# Side-chain changes in a minibinder against a BsuPI domain protein

The target was an intracellular proteinase inhibitor BsuPI domain-containing protein from a candidate division NC10 bacterium. Its site combined a loop carrying acidic residues and prolines, a second, largely nonpolar loop, and a helical stretch with basic and aromatic side chains.

Target sequence: MAMAIKAAPGYWRSLLLVAFLGTSLSAAHPPGGVVVSVGGLKRISPKQTNFEVSITNNGETPIFLAGINYESGPSPELVFIEHERERDEWLTINCMDTEPPDTIRLNAGETITRKIWWELPMSVVCGNPVTSFEGRFRIQVRYFQSDAEVRAYLKKLFSNHWKEARAAAAFSEPFEVPPYQH

Starting binder, the first reference: MTEEEKAQEEYEYLLPKFRKIFEFLNETAKEPKTPEEIEELAKKAAEAALEDAQKNGKYGPAQYYVRRLLS

This is the structural model for those sequences.
Amino acid sequence: MAMAIKAAPGYWRSLLLVAFLGTSLSAAHPPGGVVVSVGGLKRISPKQTNFEVSITNNGETPIFLAGINYESGPSPELVFIEHERERDEWLTINCMDTEPPDTIRLNAGETITRKIWWELPMSVVCGNPVTSFEGRFRIQVRYFQSDAEVRAYLKKLFSNHWKEARAAAAFSEPFEVPPYQH
Amino acid sequence: MTEEEKAQEEYEYLLPKFRKIFEFLNETAKEPKTPEEIEELAKKAAEAALEDAQKNGKYGPAQYYVRRLLS
Repeated sequence: MAMAIKAAPGYWRSLLLVAFLGTSLSAAHPPGGVVVSVGGLKRISPKQTNFEVSITNNGETPIFLAGINYESGPSPELVFIEHERERDEWLTINCMDTEPPDTIRLNAGETITRKIWWELPMSVVCGNPVTSFEGRFRIQVRYFQSDAEVRAYLKKLFSNHWKEARAAAAFSEPFEVPPYQH
Repeated sequence: MTEEEKAQEEYEYLLPKFRKIFEFLNETAKEPKTPEEIEELAKKAAEAALEDAQKNGKYGPAQYYVRRLLS
């Protein structure tokens, strides 16, 4: 957890229920006008890569995003990072940790950008363990049509009806992380 | 830092997070909980997550602990 990381890295890890909570069920809504892009990819150390995620609403109506702390520092709370295990089989490697009732309104034509400090092992309890930046990755963003939909989604996630929680998703193009240069 | 100090820091992070979640759920509850009941739930959730971290080296997402206390 990003905020829990005030303690030294490696003390605490999330439970192993990754495929259950972080699995992308489908890319059923790719052209809804929501575009996700990754930029500024820079390898900082053998275990850290920084990048920016930009989310643009090219649609005609506002969209809403779930869960962002007010912390200006990088946080994966808005996004899922996915790693390609086999051709076109994607596994989520992080657990998006959401603080209700945070929502972000993104009006038509607007873009938000978030800086992500991606430090391995990102694979905590609810992710698939990865120990290197090898292979292909992509970013998944979930989005909604109203604040009420975000709040309903979050309430289902916290209830025994969590399997009924549904969200549209947009994905970045796949990308690779450059090798670390000492 | 001692194990006890690490646990205390993590608890202090987790408790307000769970409190905020239970308050959010309480906004539309048919039978609203008192602030004292919310605090007790938040403490139980934070303690369960911390226990998992100590036993297994990690804890799950907040949703996991909240669901168990409300089921």

All structures and outcomes here were computed rather than measured, and real binding may differ.

## 1. Binder position 21

Phenylalanine in place of Ile21 was expected to hurt greatly. Isoleucine had rested against the target's Pro100 and Phe158, whereas the variant had no reliable placement. Although equally nonpolar in character, a flat ring probably fitted this spot less well.

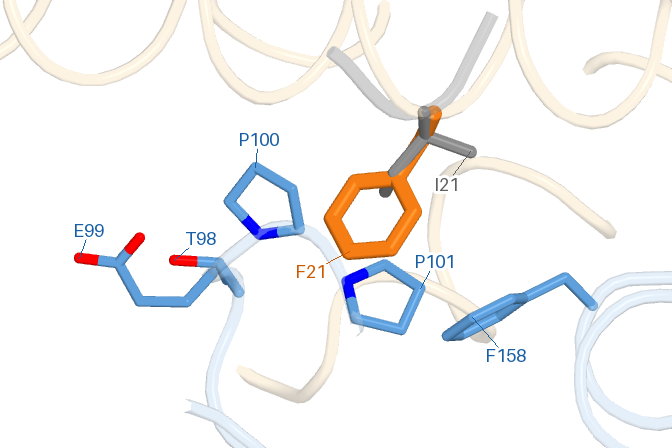
Phenylalanine in place of Ile21 near target Pro100 and Phe158, with the old side chain gray, the new orange and target residues blue. In every panel, a dashed line is a polar contact in that particular model; only those that persist from model to model count as bonds in the text.

## 2. Binder positions 24, 27 and 50

Leucines in place of Phe24 and Glu27, with glutamine in place of Leu50, were computed to be strongly unfavorable. Phe24 had covered the target's Pro100, Pro101, Arg151, Leu154 and Lys155, and Glu27 had formed a salt bridge with Arg151; Leu50 had no steady contact. No dependable complex emerged, perhaps because both aromatic packing and a charge pair disappeared.

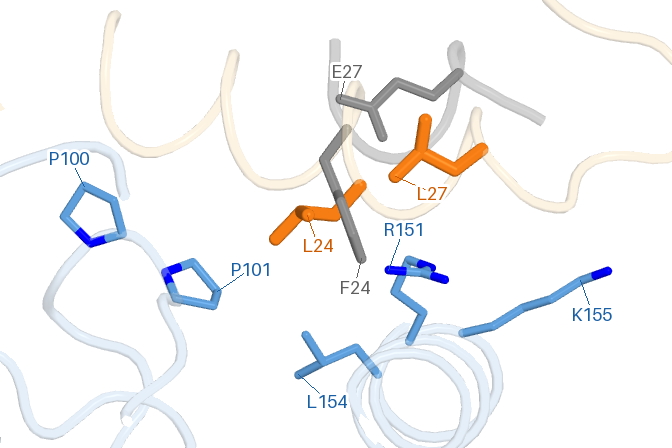
Leucines in place of Phe24 and Glu27 near target Pro100, Arg151 and Lys155.

## 3. Binder position 17

Glutamine in place of Lys17 was expected to hurt severely. Lysine had paired with the target's Asp97 and lain against Glu99. The neutral variant could not be positioned with confidence, suggesting that this acidic loop needed a positive partner.

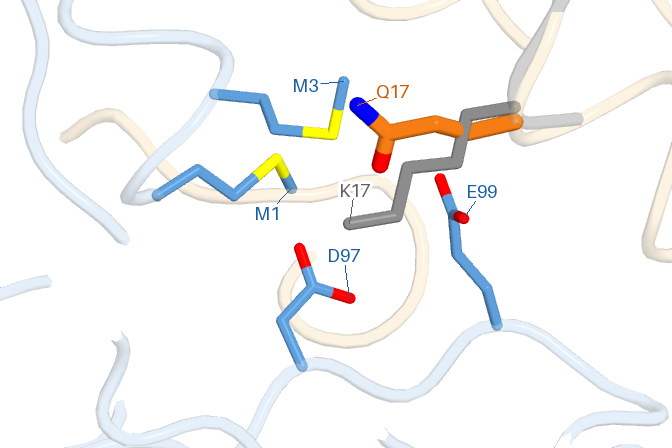
Glutamine in place of Lys17, overlaid on the earlier pose near target Asp97 and Glu99.

## 4. Binder positions 14 and 21

Isoleucine in place of Leu14, with leucine in place of Ile21, was computed to be unfavorable, and the binder's placement became uncertain. Only Ile21 had made steady target contacts, so altered branching beside the target's Pro100 and Phe158 was a plausible, though unisolated, cause.

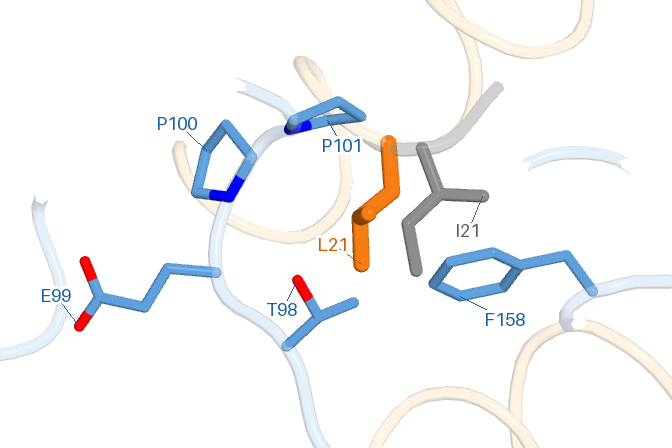
Leucine in place of Ile21 near target Pro100 and Phe158.

## 5. Binder position 28

Aspartate in place of Thr28 was expected to help. This loop residue exchanged a hydrogen bond to the target's Lys155 for packing and a salt bridge, and the binder's Glu27 also paired with that lysine. Charge complementarity probably explained the gain, and Asp28 entered the reference.

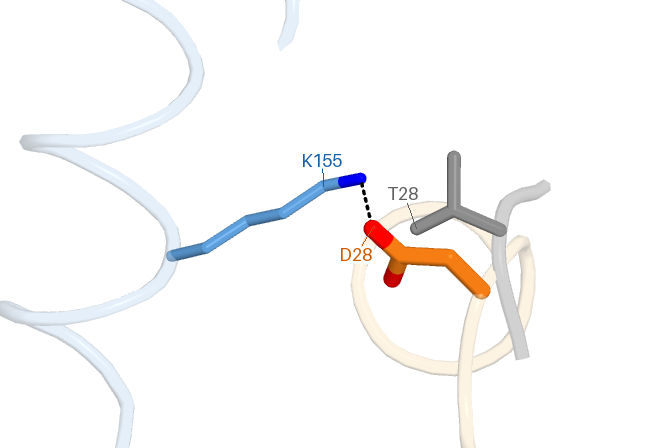
Aspartate in place of Thr28 beside target Lys155.

## 6. Binder position 66

Glutamate in place of Val66 was computed to be highly unfavorable. Valine, in the third helix, had leaned on the target's Phe158, but the variant found no convincing position. Burying a carboxylate against that ring would likely have cost hydration without supplying a countercharge.

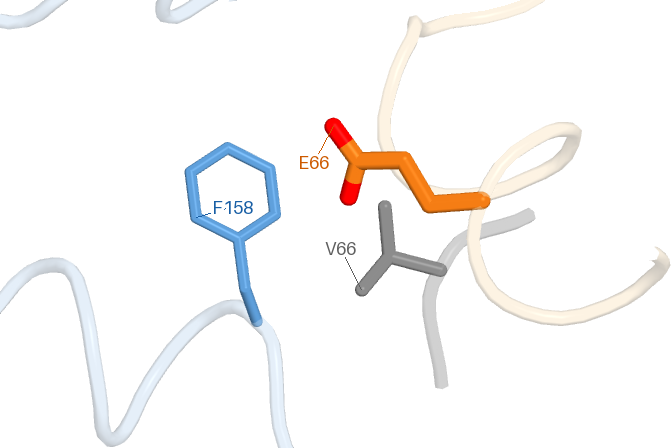
Glutamate in place of Val66 beside target Phe158.

## 7. Binder positions 53, 58 and 59

Tyrosines in place of Ala53 and Lys58, with arginine in place of Tyr59, were computed to be favorable. Lys58 had touched the target's Met122 and hydrogen-bonded to the backbone of Pro121; the other two had lacked steady contacts. In a shifted pose, Tyr58 lay against target Ser123 and Val125, while Tyr53 grazed Ser123. Arg59 formed a salt bridge with target Asp97, packed against Val124 and made backbone-to-backbone hydrogen bonds with Ser123 and Val125.

Elsewhere, the binder's Tyr13 gained a hydrogen bond to target Glu77 and its Lys17 one to the Asp97 backbone, though its Leu25 left Lys155. Bridging two target loops may have supplied the benefit, but no single change could be credited. All three were carried forward.

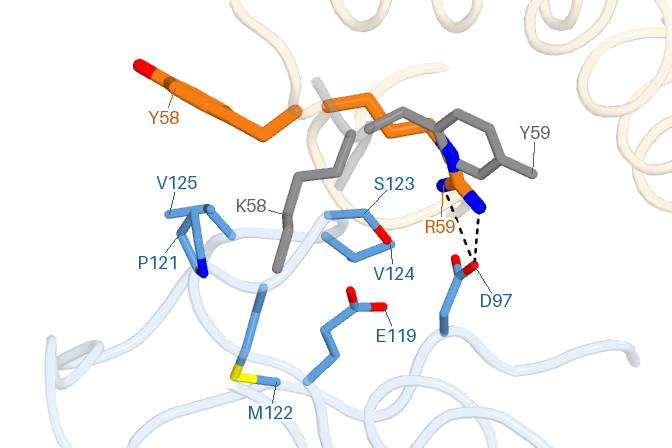
Tyrosine in place of Lys58 and arginine in place of Tyr59 near target Asp97, Ser123, Val124 and Val125.

## 8. Binder position 24

Lysine in place of Phe24 was expected to hurt badly. The binder adopted a different pose, with Lys24 against the target's Glu71 instead of the surface spanning Pro100 to Lys155. This lone change suggested that the ring anchored the first helix, and that a cation was ill suited to the neighborhood of target Arg151 and Lys155.

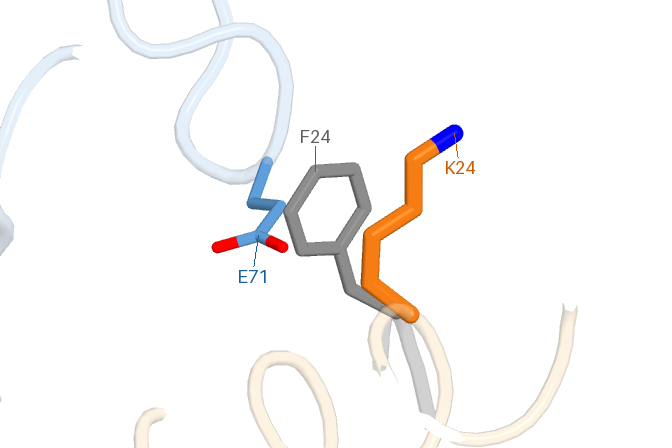
Lysine in place of Phe24 near target Glu71, with the old binder overlaid on the new pose.

## 9. Binder positions 13, 59 and 63

Phenylalanine in place of Tyr13, tyrosine in place of Arg59 and proline in place of Gln63 were together computed to be unfavorable. Lacking a hydroxyl, Phe13 lost the bond to target Glu77. Tyr59 only brushed the target's Ser123 and Val125, with no bridge to Asp97. Pro63 still met target Phe158 but lost the bond to the Met96 backbone. Any of these polar losses could have contributed, and the reference stood.

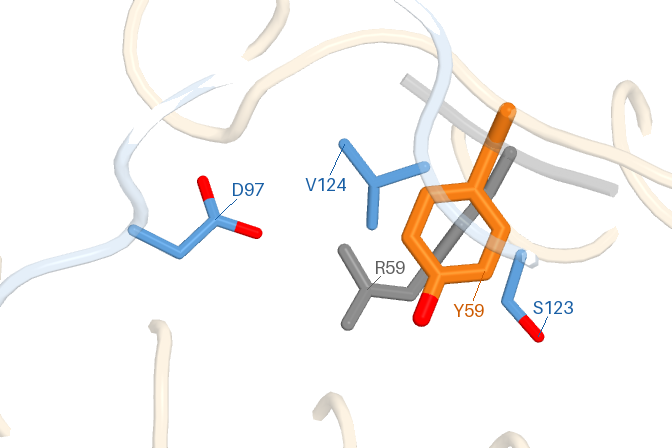
Tyrosine in place of Arg59 near target Asp97, Ser123 and Val124.

## 10. Binder positions 21 and 27

Tyrosine in place of Ile21, with arginine in place of Glu27, was expected to hurt. Tyr21 kept contact with the target's Pro100 and Phe158 and added a hydrogen bond to the Thr98 backbone, showing that a ring could be accommodated. Arg27, however, replaced the salt bridge to target Arg151 with neighboring positive charges. Repulsion may have outweighed the new bond, though tyrosine could also have contributed.

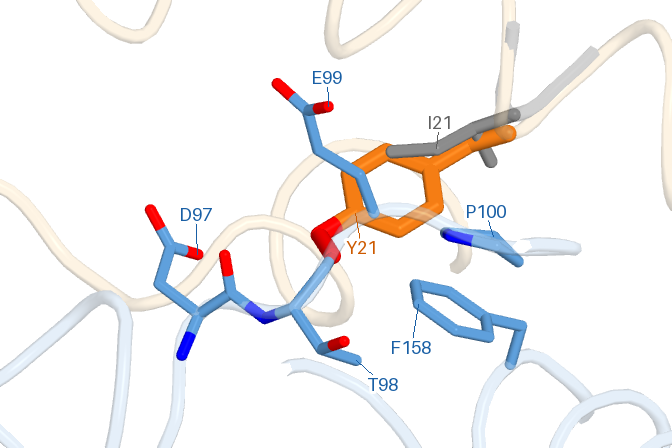
Tyrosine in place of Ile21 near target Thr98, Pro100 and Phe158.

## 11. Binder positions 17 and 67

Glycine in place of Lys17, with glutamine in place of Arg67, was computed to be unfavorable. Gln67 preserved arginine's hydrogen bond to the target's Leu157 backbone and its contact with Trp162. Gly17 gave up every interaction with target Asp97, and the pose shifted. As in round 3, losing the lysine seemed the likelier cause.

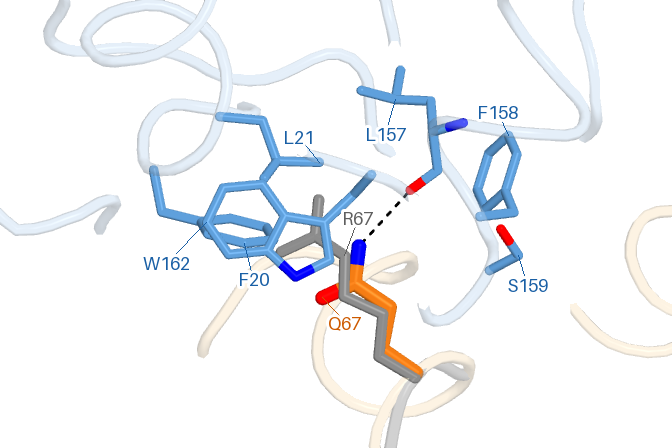
Glutamine in place of Arg67 near target Leu157 and Trp162, with the old binder overlaid on the new pose.

## 12. Binder positions 63 and 68

Glutamate in place of Gln63 and alanine in place of Arg68 were expected to help, and both joined the reference. Glu63 gave up the hydrogen bond to the target's Met96 backbone but touched Leu157 as well as Phe158. Position 68 had no steady contact before or after. These modest differences did not readily explain the gain.

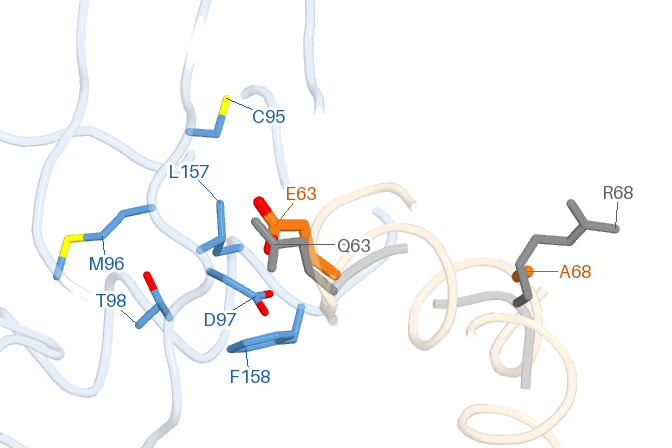
Glutamate in place of Gln63 and alanine in place of Arg68, with target Met96, Leu157 and Phe158.

## 13. Binder positions 27, 59 and 63

Glutamine in place of Glu27, histidine in place of Arg59 and leucine in place of Glu63 were computed to be very unfavorable. The salt bridges to the target's Arg151 and Asp97 from positions 27 and 59 vanished, and His59 scarcely reached Ser123. Leu63 retained target Phe158 but not Leu157. Losing two charge pairs at once probably contributed.

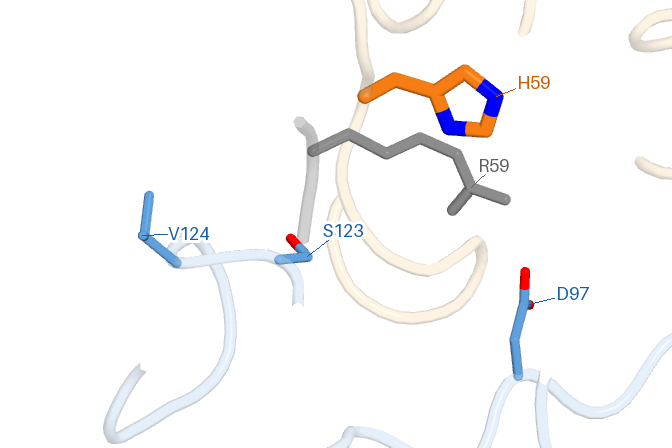
Histidine in place of Arg59 near target Asp97, Ser123 and Val124.

## 14. Binder positions 24, 62 and 63

Valine in place of Phe24, lysine in place of Ala62 and aspartate in place of Glu63 were expected to hurt greatly, leaving no trustworthy pose. Ala62 had bonded through its backbone to the target's Asp97, and Glu63 had met Leu157 and Phe158. Given round 8, removing the broad Phe24 ring might alone have sufficed.

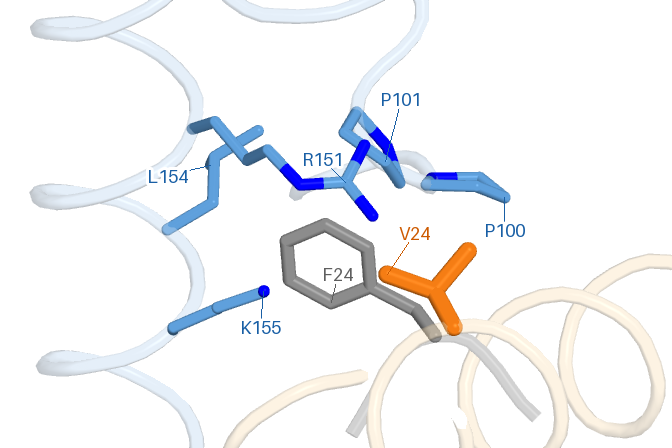
Valine in place of Phe24 near target Pro100, Pro101, Leu154 and Lys155.

## 15. Binder positions 20 and 63

Glutamate in place of Lys20, with isoleucine in place of Glu63, was computed to be strongly unfavorable. Lys20 had paired with the target's Glu99, whereas Glu20 touched only Pro100; Ile63 kept target Phe158 but lost Leu157. The pose shifted, and the binder's Lys17 lost its bridge to Asp97. The acidic loop may have repelled the new carboxylate.

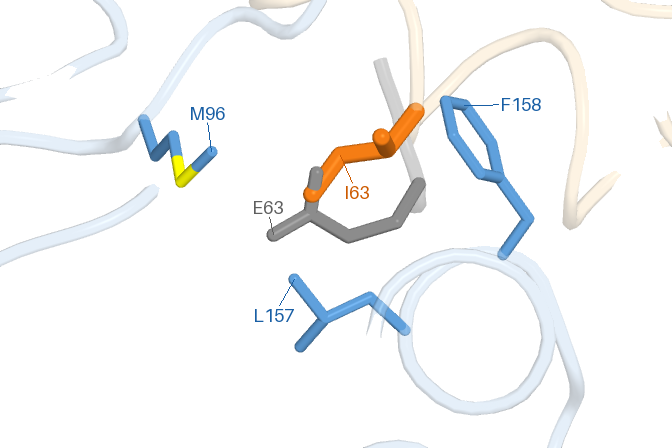
Isoleucine in place of Glu63 near target Leu157 and Phe158.

## 16. Binder positions 58 and 60

Phenylalanine in place of Tyr58 and alanine in place of Gly60 were computed to be roughly neutral, and neither was retained. Both rings rested on the target's Ser123 and Val125, suggesting that the hydroxyl was dispensable. Position 60 remained in only light contact with target Val124 and Val125.

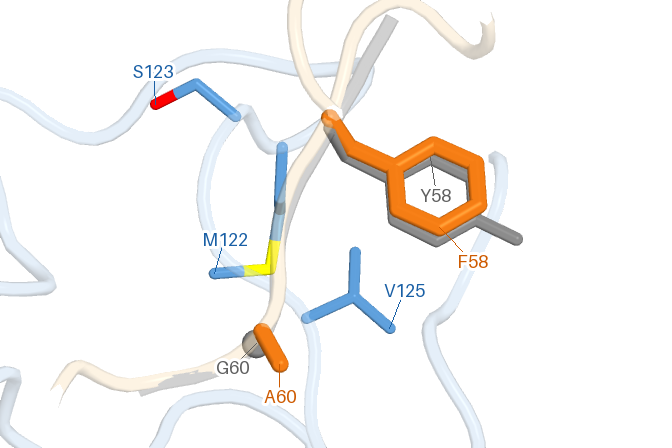
Phenylalanine in place of Tyr58 and alanine in place of Gly60 near target Ser123 and Val125.

## What the predictions favored

The best design came from round 12 and combined Asp28, Tyr53, Tyr58, Arg59, Glu63 and Ala68. It was computed to be far more favorable than the start, with a confidently modelled interface.

Final sequence: MTEEEKAQEEYEYLLPKFRKIFEFLNEDAKEPKTPEEIEELAKKAAEAALEDYQKNGYRGPAEYYVRALLS

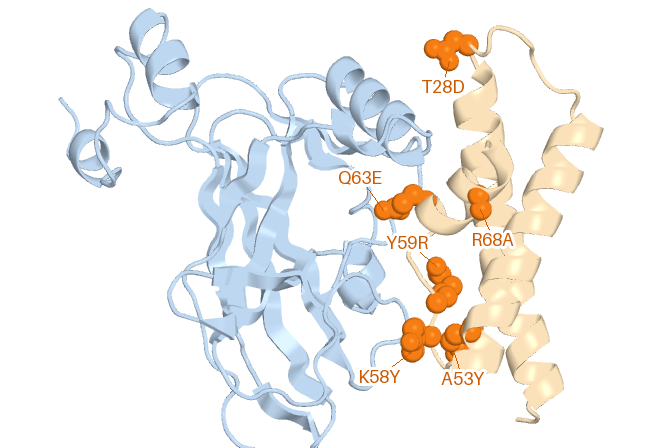
The final complex, with the target pale blue, the binder pale orange and side chains differing from the start as orange spheres.

The predictions favored a nonpolar center on the binder: Phe24 across the target's prolines and helix, Ile21 against Pro100 and Phe158, and Val66 on Phe158. Around it, they favored positive binder residues at 17, 20 and 59 facing target Asp97 and Glu99, and acidic ones at 27 and 28 facing Arg151 and Lys155. Either tyrosine or phenylalanine at binder position 58 suited the target's Ser123 and Val125. Evidence for positions 20, 27, 58 and 59, and for Glu63, came only from combined changes.

The predictions argued against replacing the binder's Phe24 or Ile21, putting an acid at position 66, and neutralizing or reversing the charges that faced the target's acidic loop and basic helix.